The target is a RimI-like ribosomal protein S18 acetylase from Leptospira: MKIRQANYKDISKITPVFDEYRQFYGQPTNIIGANRFLQDRMEHAQSIIFLAEDPNSGEIAGFTQLYPVFSSISMQRSYILNDLFVKNKFRKQGIAKQLIAEAKSFTKSNSGKGLELSTSTHNKEARALYAKEGFEQETEFLTYFWKSV

The starting design is a 74-residue minibinder: QPVDFAAMTANQVVAYLFKVSDAGDADAVREMAEYFLDGDSEDAQTVKEFLRGAIRNMIDDGHPELADILARLE

A model of the two together, with the target as the first chain:
Amino acid sequence: MKIRQANYKDISKITPVFDEYRQFYGQPTNIIGANRFLQDRMEHAQSIIFLAEDPNSGEIAGFTQLYPVFSSISMQRSYILNDLFVKNKFRKQGIAKQLIAEAKSFTKSNSGKGLELSTSTHNKEARALYAKEGFEQETEFLTYFWKSV
Amino acid sequence: QPVDFAAMTANQVVAYLFKVSDAGDADAVREMAEYFLDGDSEDAQTVKEFLRGAIRNMIDDGHPELADILARLE
């Protein structure tokens, strides 16, 4: 697989894969909304996307999306690895590991503090992958959520 | 099989547009543009928004023959 950073011209290719990802998590199909969301994030420098692309067919096998954040205490940018998805027919080929490796390389190249992520407590496969990839479970801080509606 | 745009939702039409434009199928994109050109509905206006974007990208990518239909979508 060829791993590369997406640009504006890639959004239409990513959109169906992102919609598939959302459907995997129980959301209805929304191609128009997905396209607008991805385009707005990239246009405002609010996301970075890496693609796994089949070099022969050009098919997008998977992607990861990073959201920039900042640490005030470190005075440093950091990144949330918010999305990681590999299409079912391309699984078990190490593509998720390749996407994570590219996200790590990008973070280092941009003097970023690190990568942070959340995964379901029930997702044993994701938890094993992230542990193997050197992610450590946060144990010193709680996350709180206030719902606006 | 022939594509029946009248039987499709706006999401289905835009998904099809992305498929054919990413494949560089200028004839399919032109056919879509001609079908939606005179459409007045909210859905038709949304589809035309995406058509203009896809056509601009395709012109940049070596399909200058689409410039005439882009001008008509204005």

The site on the target comprises the helical residues Lys9, Ser12, Lys13, Thr15, Pro16, Ile31, Ile32, Asn35, Arg36 and Gln39, plus Thr29 and Asn30 in a loop. The binder meets it with helices 1 and 3. All structures and binding effects here are computed, not measured. Each variant is compared with the parent, the best design so far.

Problem: In helix 1, the binder's Asn11 packs against the target's Asn30 and Ile32 and hydrogen-bonds to the backbone of Ile31 and Ile32. How does asparagine 11 to tyrosine affect recognition?

Solution: Predicted recognition suffers. The binder shifts to another pose, with Tyr11 against the target's His44. The ring probably cannot reproduce the small amide's backbone bonds.

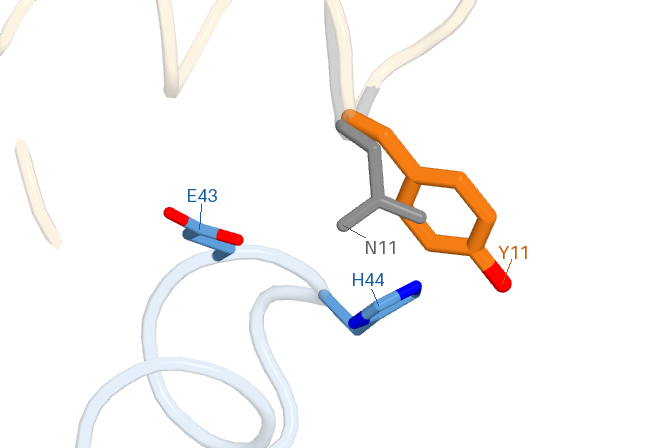
Asparagine 11 to tyrosine by the target's Glu43 and His44, binders superimposed, with the old side chain gray, the new orange and target residues blue. Dashes in these pictures mark polar contacts in a single prediction; the discussion ignores those that don't recur across predictions.

Problem: The binder's Asn57, in helix 3, grazes the target's Lys9. Does asparagine 57 to aspartate make a stronger partner?

Solution: No, an equivalent one is predicted, and the parent stays. Aspartate also just grazes Lys9, perhaps too loosely for its charge to help.

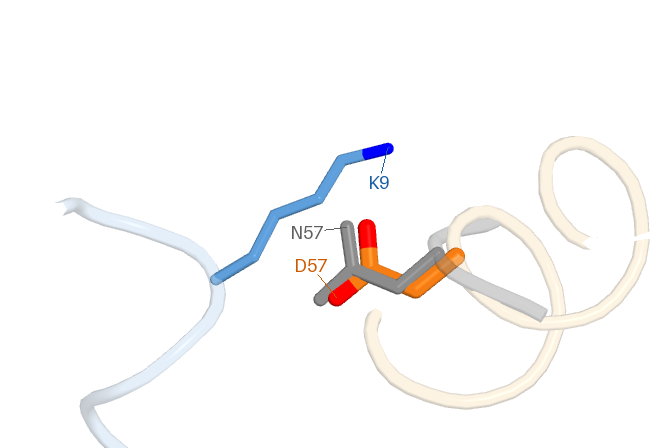
Asparagine 57 to aspartate beside the target's Lys9.

Problem: The binder's Val14, in helix 1, rests on the target's Ile31 and Ile32. Imagine valine 14 to threonine: how would affinity compare?

Solution: Expected affinity is far lower, and no reliable pose emerges. Threonine has valine's shape, but its hydroxyl is probably costly to bury against two isoleucines.

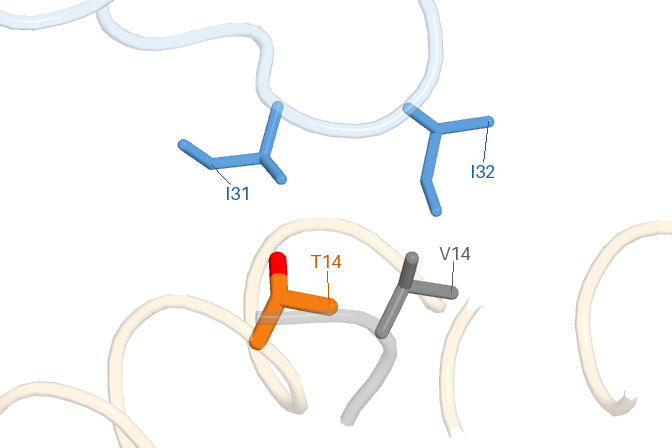
Valine 14 to threonine with the target's Ile31 and Ile32.

Problem: The binder's Thr46, in helix 3, packs against the target's Ile32. What does threonine 46 to methionine do to recognition?

Solution: Modelled recognition suffers badly, with no convincing placement of the binder. Methionine is hydrophobic, but may be too long for this space.

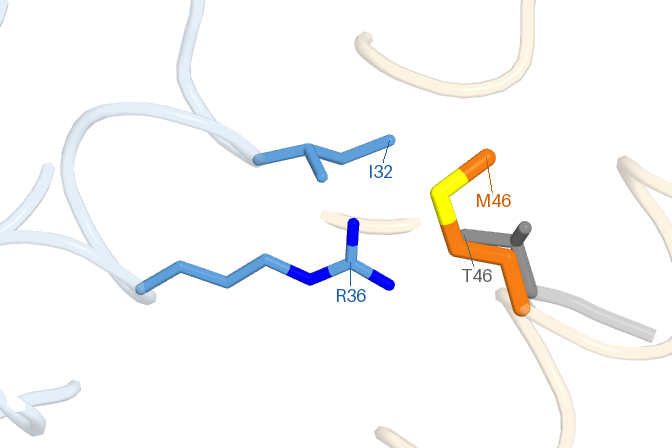
Threonine 46 to methionine near the target's Ile32 and Arg36.

Problem: The binder's Asp22, in helix 1, hydrogen-bonds to the target's Ser12 and packs against Lys13. Its Asn57 grazes Lys9, while Ala7 and Gly53 make no lasting contact. Do alanine 7 to glycine, aspartate 22 to asparagine, glycine 53 to methionine and asparagine 57 to glutamine together make a stronger partner?

Solution: Yes, a stronger one is predicted, and it becomes the parent. Asn22 keeps the old contacts and adds a bond to Ser12's backbone. Gln57 packs against Lys9 and bonds to its backbone, Met53 brushes Asn35 and Gln39, and Gly7 stays clear. The binder's Val14 loses Ile31, and its Asp61 loses a salt bridge to Lys9. The new hydrogen bonds may outweigh these losses, but no single substitution can be credited.

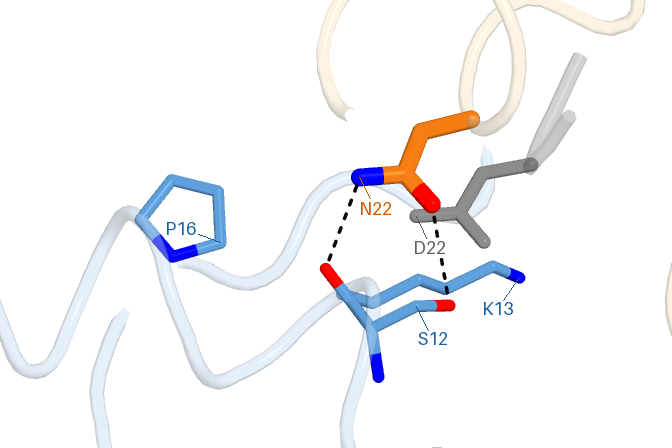
Aspartate 22 to asparagine with the target's Ser12, Lys13 and Pro16.

Problem: The binder's Met32, in helix 2, has no regular contact with the target. How would affinity compare after methionine 32 to isoleucine?

Solution: Computed affinity is roughly unchanged, so the parent stands. Isoleucine likewise stays off the interface.

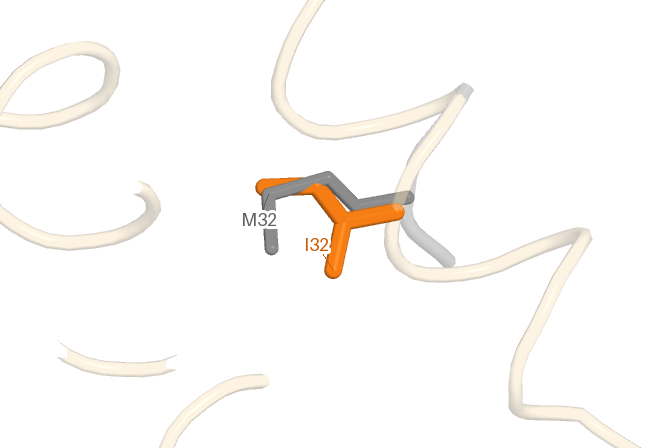
Methionine 32 to isoleucine, with no target residue close enough to show.

Problem: Gln1, at the binder's tip, makes no steady contact with the target. How does glutamine 1 to serine affect recognition?

Solution: Predicted recognition is essentially the same, and the substitution is not kept. Serine finds no partner either.

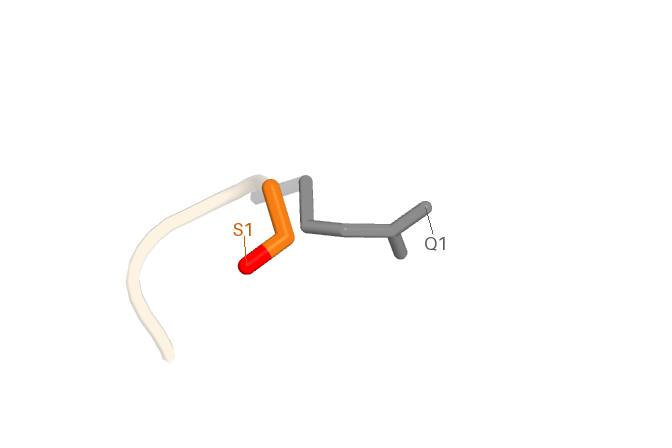
Glutamine 1 to serine, with no target residue nearby.

Problem: The binder's Ala10, in helix 1, lightly touches the target's Ile32. Does alanine 10 to histidine make a stronger partner?

Solution: No, a far weaker one is expected, without a dependable pose. A rigid, polar ring may sit poorly beside isoleucine.

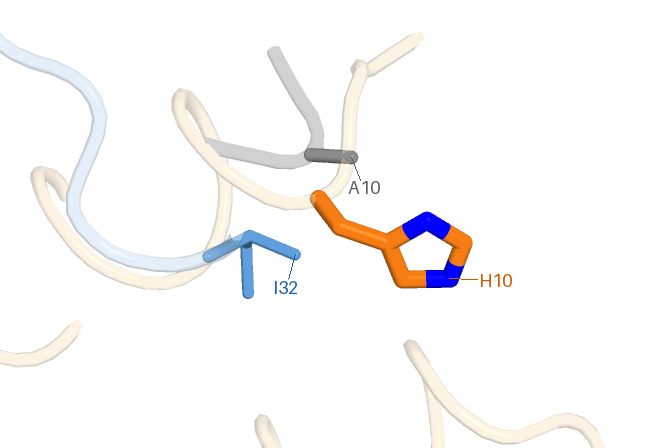
Alanine 10 to histidine beside the target's Ile32.

Problem: The binder's Asn22 hydrogen-bonds to the target's Ser12, backbone included, and packs against Lys13. Where would asparagine 22 to alanine leave affinity?

Solution: Predicted affinity is lower. Alanine only brushes Lys13, and the binder's Gln57 loses its bond to Lys9's backbone. The missing hydrogen bonds are the likely cost.

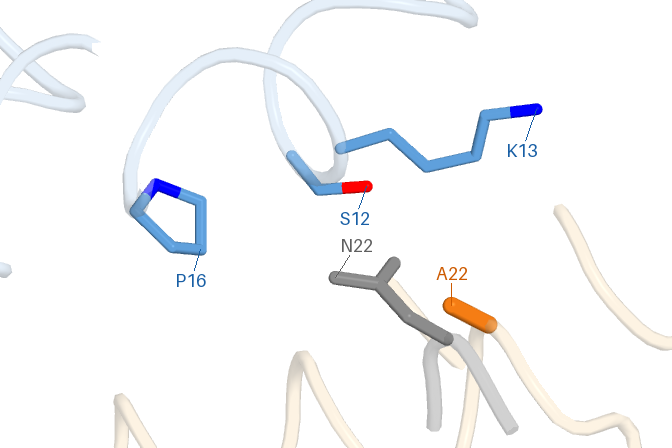
Asparagine 22 to alanine with the target's Ser12, Lys13 and Pro16.

Problem: The binder's Ala10 and Asp60 graze the target's Ile32 and Lys9 respectively, Asn11 bonds to the backbone of Ile31 and Ile32, and Glu49 forms a salt bridge with Arg36. How does recognition respond to alanine 10 to methionine, asparagine 11 to glycine, glutamate 49 to aspartate and aspartate 60 to serine together?

Solution: Predicted recognition drops sharply, and no trustworthy pose appears. Losing the Asn11 amide is a plausible cause, though the four effects cannot be separated.

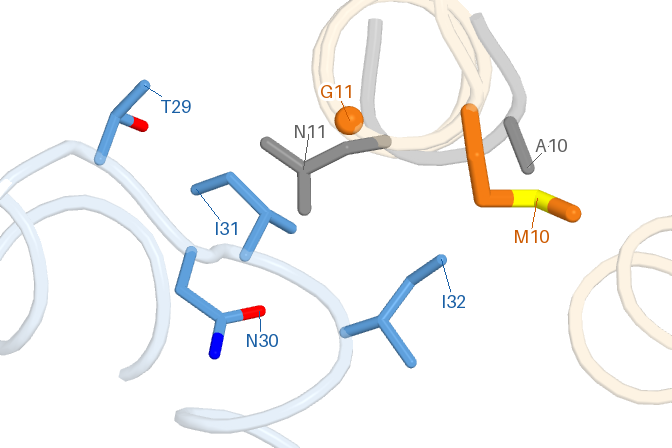
Asparagine 11 to glycine and alanine 10 to methionine, overlaid on the parent's pose, with the target's Thr29, Asn30, Ile31 and Ile32.

Problem: The binder's Asn11 holds the target's backbone at Ile31 and Ile32, Asn22 bonds to Ser12, Thr46 packs against Ile32, and Glu49 pairs with Arg36. Does combining asparagine 11 to aspartate, asparagine 22 to alanine, threonine 46 to tyrosine and glutamate 49 to lysine make a stronger partner?

Solution: No, a much weaker one is predicted, in a different pose. Asp11 grazes Lys9 and Ser12, Ala22 grazes Ile32, Tyr46 grazes Lys13, and Lys49 holds nothing. Changing several polar anchors at once probably unseats the binder.

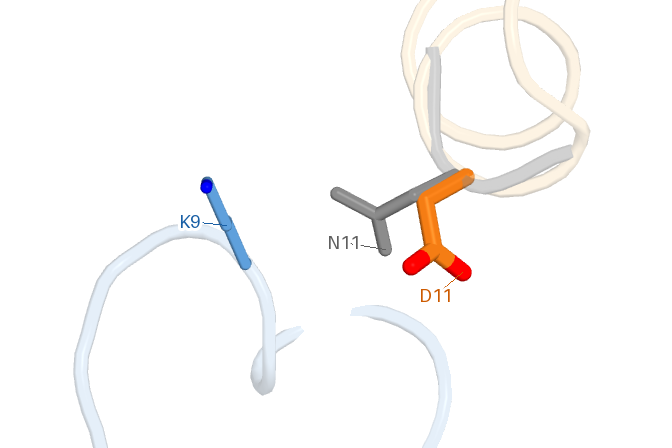
Asparagine 11 to aspartate near the target's Lys9, with the binders superimposed.

Problem: The binder's Phe50, in helix 3, lies against the target's Ile32, Asn35 and Arg36. How would affinity compare with phenylalanine 50 to tryptophan?

Solution: Modelled affinity is far lower, although tryptophan touches the same residues. The binder's Val14 regains Ile31, but Glu49 loses its salt bridge and Gln57 its packing on Lys9. The larger ring may displace helix 3.

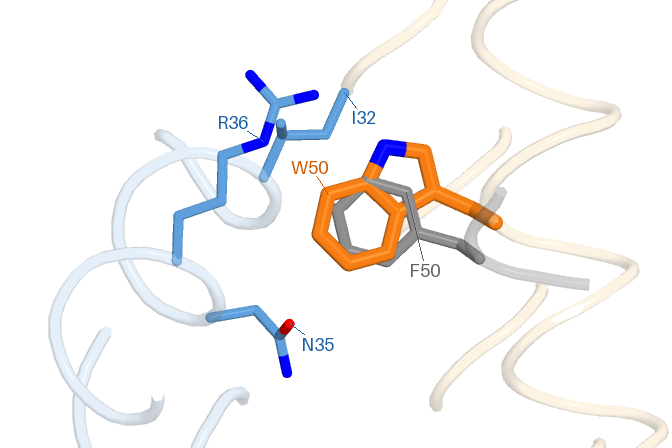
Phenylalanine 50 to tryptophan with the target's Ile32, Asn35 and Arg36.

Problem: The binder's Ala54, in helix 3, has no consistent target contact. What does alanine 54 to methionine do to recognition?

Solution: Predicted recognition improves, giving a new parent. Met54 packs against the target's Ser12, probably filling a gap that alanine leaves open. The binder's Asp61 also recovers its salt bridge to Lys9, and Asn11 shifts its packing from Ile31 to Ile32.

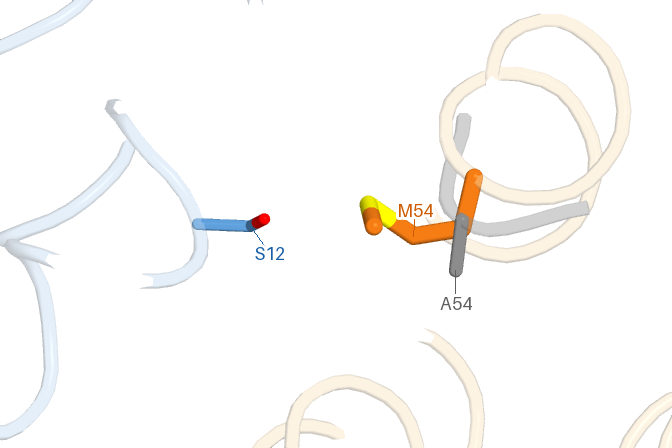
Alanine 54 to methionine beside the target's Ser12.

Problem: The binder's Glu49, in helix 3, forms a salt bridge with the target's Arg36. Does glutamate 49 to lysine alone make a stronger partner?

Solution: No, a weaker one is expected. Lysine makes no stable contact, presumably because it meets a like charge. The binder's Gln57 gains a bond to Ser12, but Asp61 loses its bridge to Lys9.

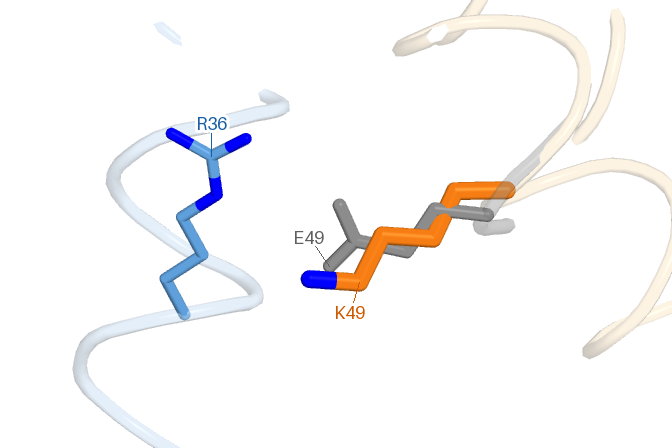
Glutamate 49 to lysine near the target's Arg36.

Problem: In the current parent, Asn11 packs against the target's Asn30 and Ile32 and bonds to the backbone of Ile31 and Ile32. How would affinity compare with asparagine 11 to tyrosine in this background?

Solution: Predicted affinity is much lower, this time with no credible pose. Again, tyrosine seems unable to replace the amide.

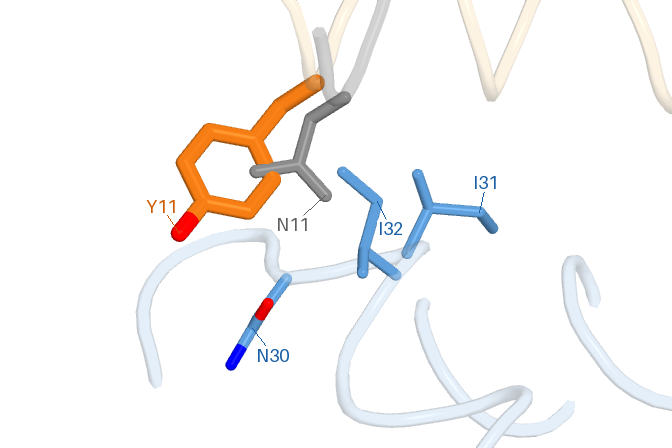
Asparagine 11 to tyrosine with the target's Asn30, Ile31 and Ile32.

Problem: The binder's Ala10 still just skims the target's Ile32. How does alanine 10 to leucine affect recognition?

Solution: Computed recognition improves, and this variant becomes the parent. Leu10 packs against Ile32, suggesting that added bulk helps here when it is suitably shaped and nonpolar, unlike histidine. The binder's Asn11 lets go of Ile32 and bonds to Thr29, while Gln57 gains a bond to Ser12 and Asn22 keeps only its bond to that residue's backbone.

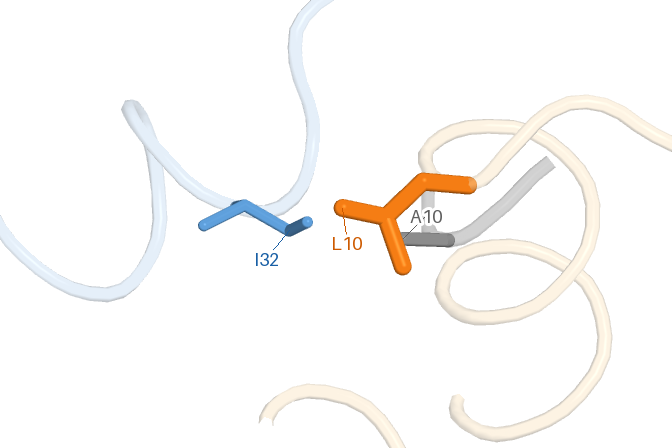
Alanine 10 to leucine beside the target's Ile32.

Problem: The binder's Phe50 now packs against the target's Ile32 and Asn35. Does phenylalanine 50 to glutamine make a stronger partner?

Solution: No, a far weaker one is predicted, even though the binder's Asn22 regains a bond to Ser12. Glutamine only skims Ile32 and Asn35. With tryptophan also faring badly, the spot seems to need a nonpolar side chain of about phenylalanine's size.

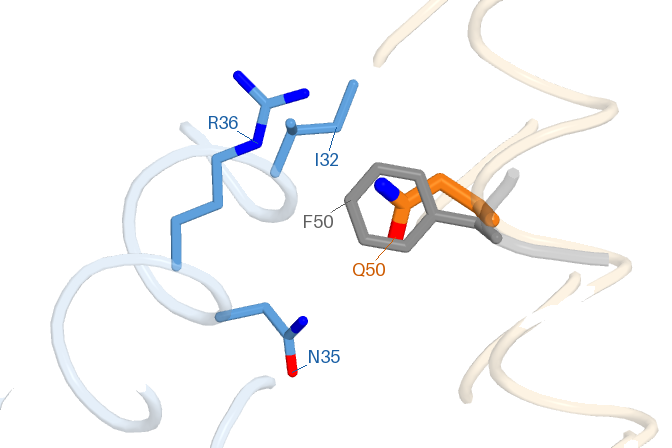
Phenylalanine 50 to glutamine with the target's Ile32, Asn35 and Arg36.

The best design overall carries Gly7, Leu10, Asn22, Met53, Met54 and Gln57: QPVDFAGMTLNQVVAYLFKVSNAGDADAVREMAEYFLDGDSEDAQTVKEFLRMMIRQMIDDGHPELADILARLE

It is predicted to bind far better than the start, with a confidently modelled interface.

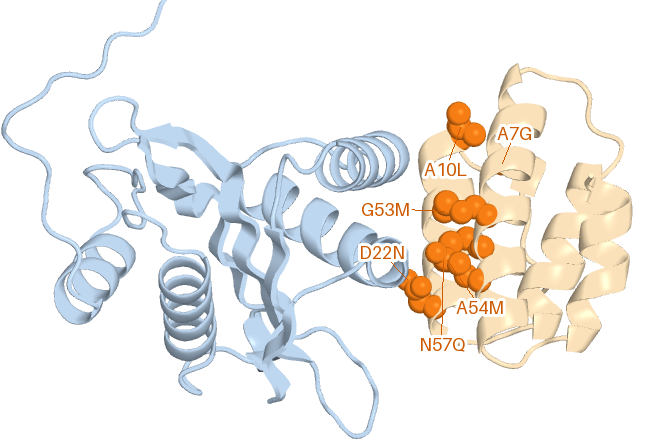
The final complex, target pale blue and binder pale orange, with side chains that differ from the start as orange spheres.

For this target, the predictions favor a close-fitting nonpolar cover over Ile31 and Ile32, supplied by the binder's Leu10, Val14, Ala15, Phe18 and Phe50. Phe18 also spans the target's Ser12, Thr15 and Asn35, though neither it nor Ala15 is varied here. Met54 extends the packing at Ser12.

Around that core, they favor a small amide at binder position 11 for the target's Thr29 and Ile31 backbone, and an acid at 49 for Arg36. Amides at 22 and 57 bond to Ser12, although their individual advantage over the starting residues is untested. The predictions argue against histidine at 10, tyrosine at 11, a polar group at 14, alanine at 22, a long side chain at 46, a positive charge at 49, and a larger or polar replacement for Phe50.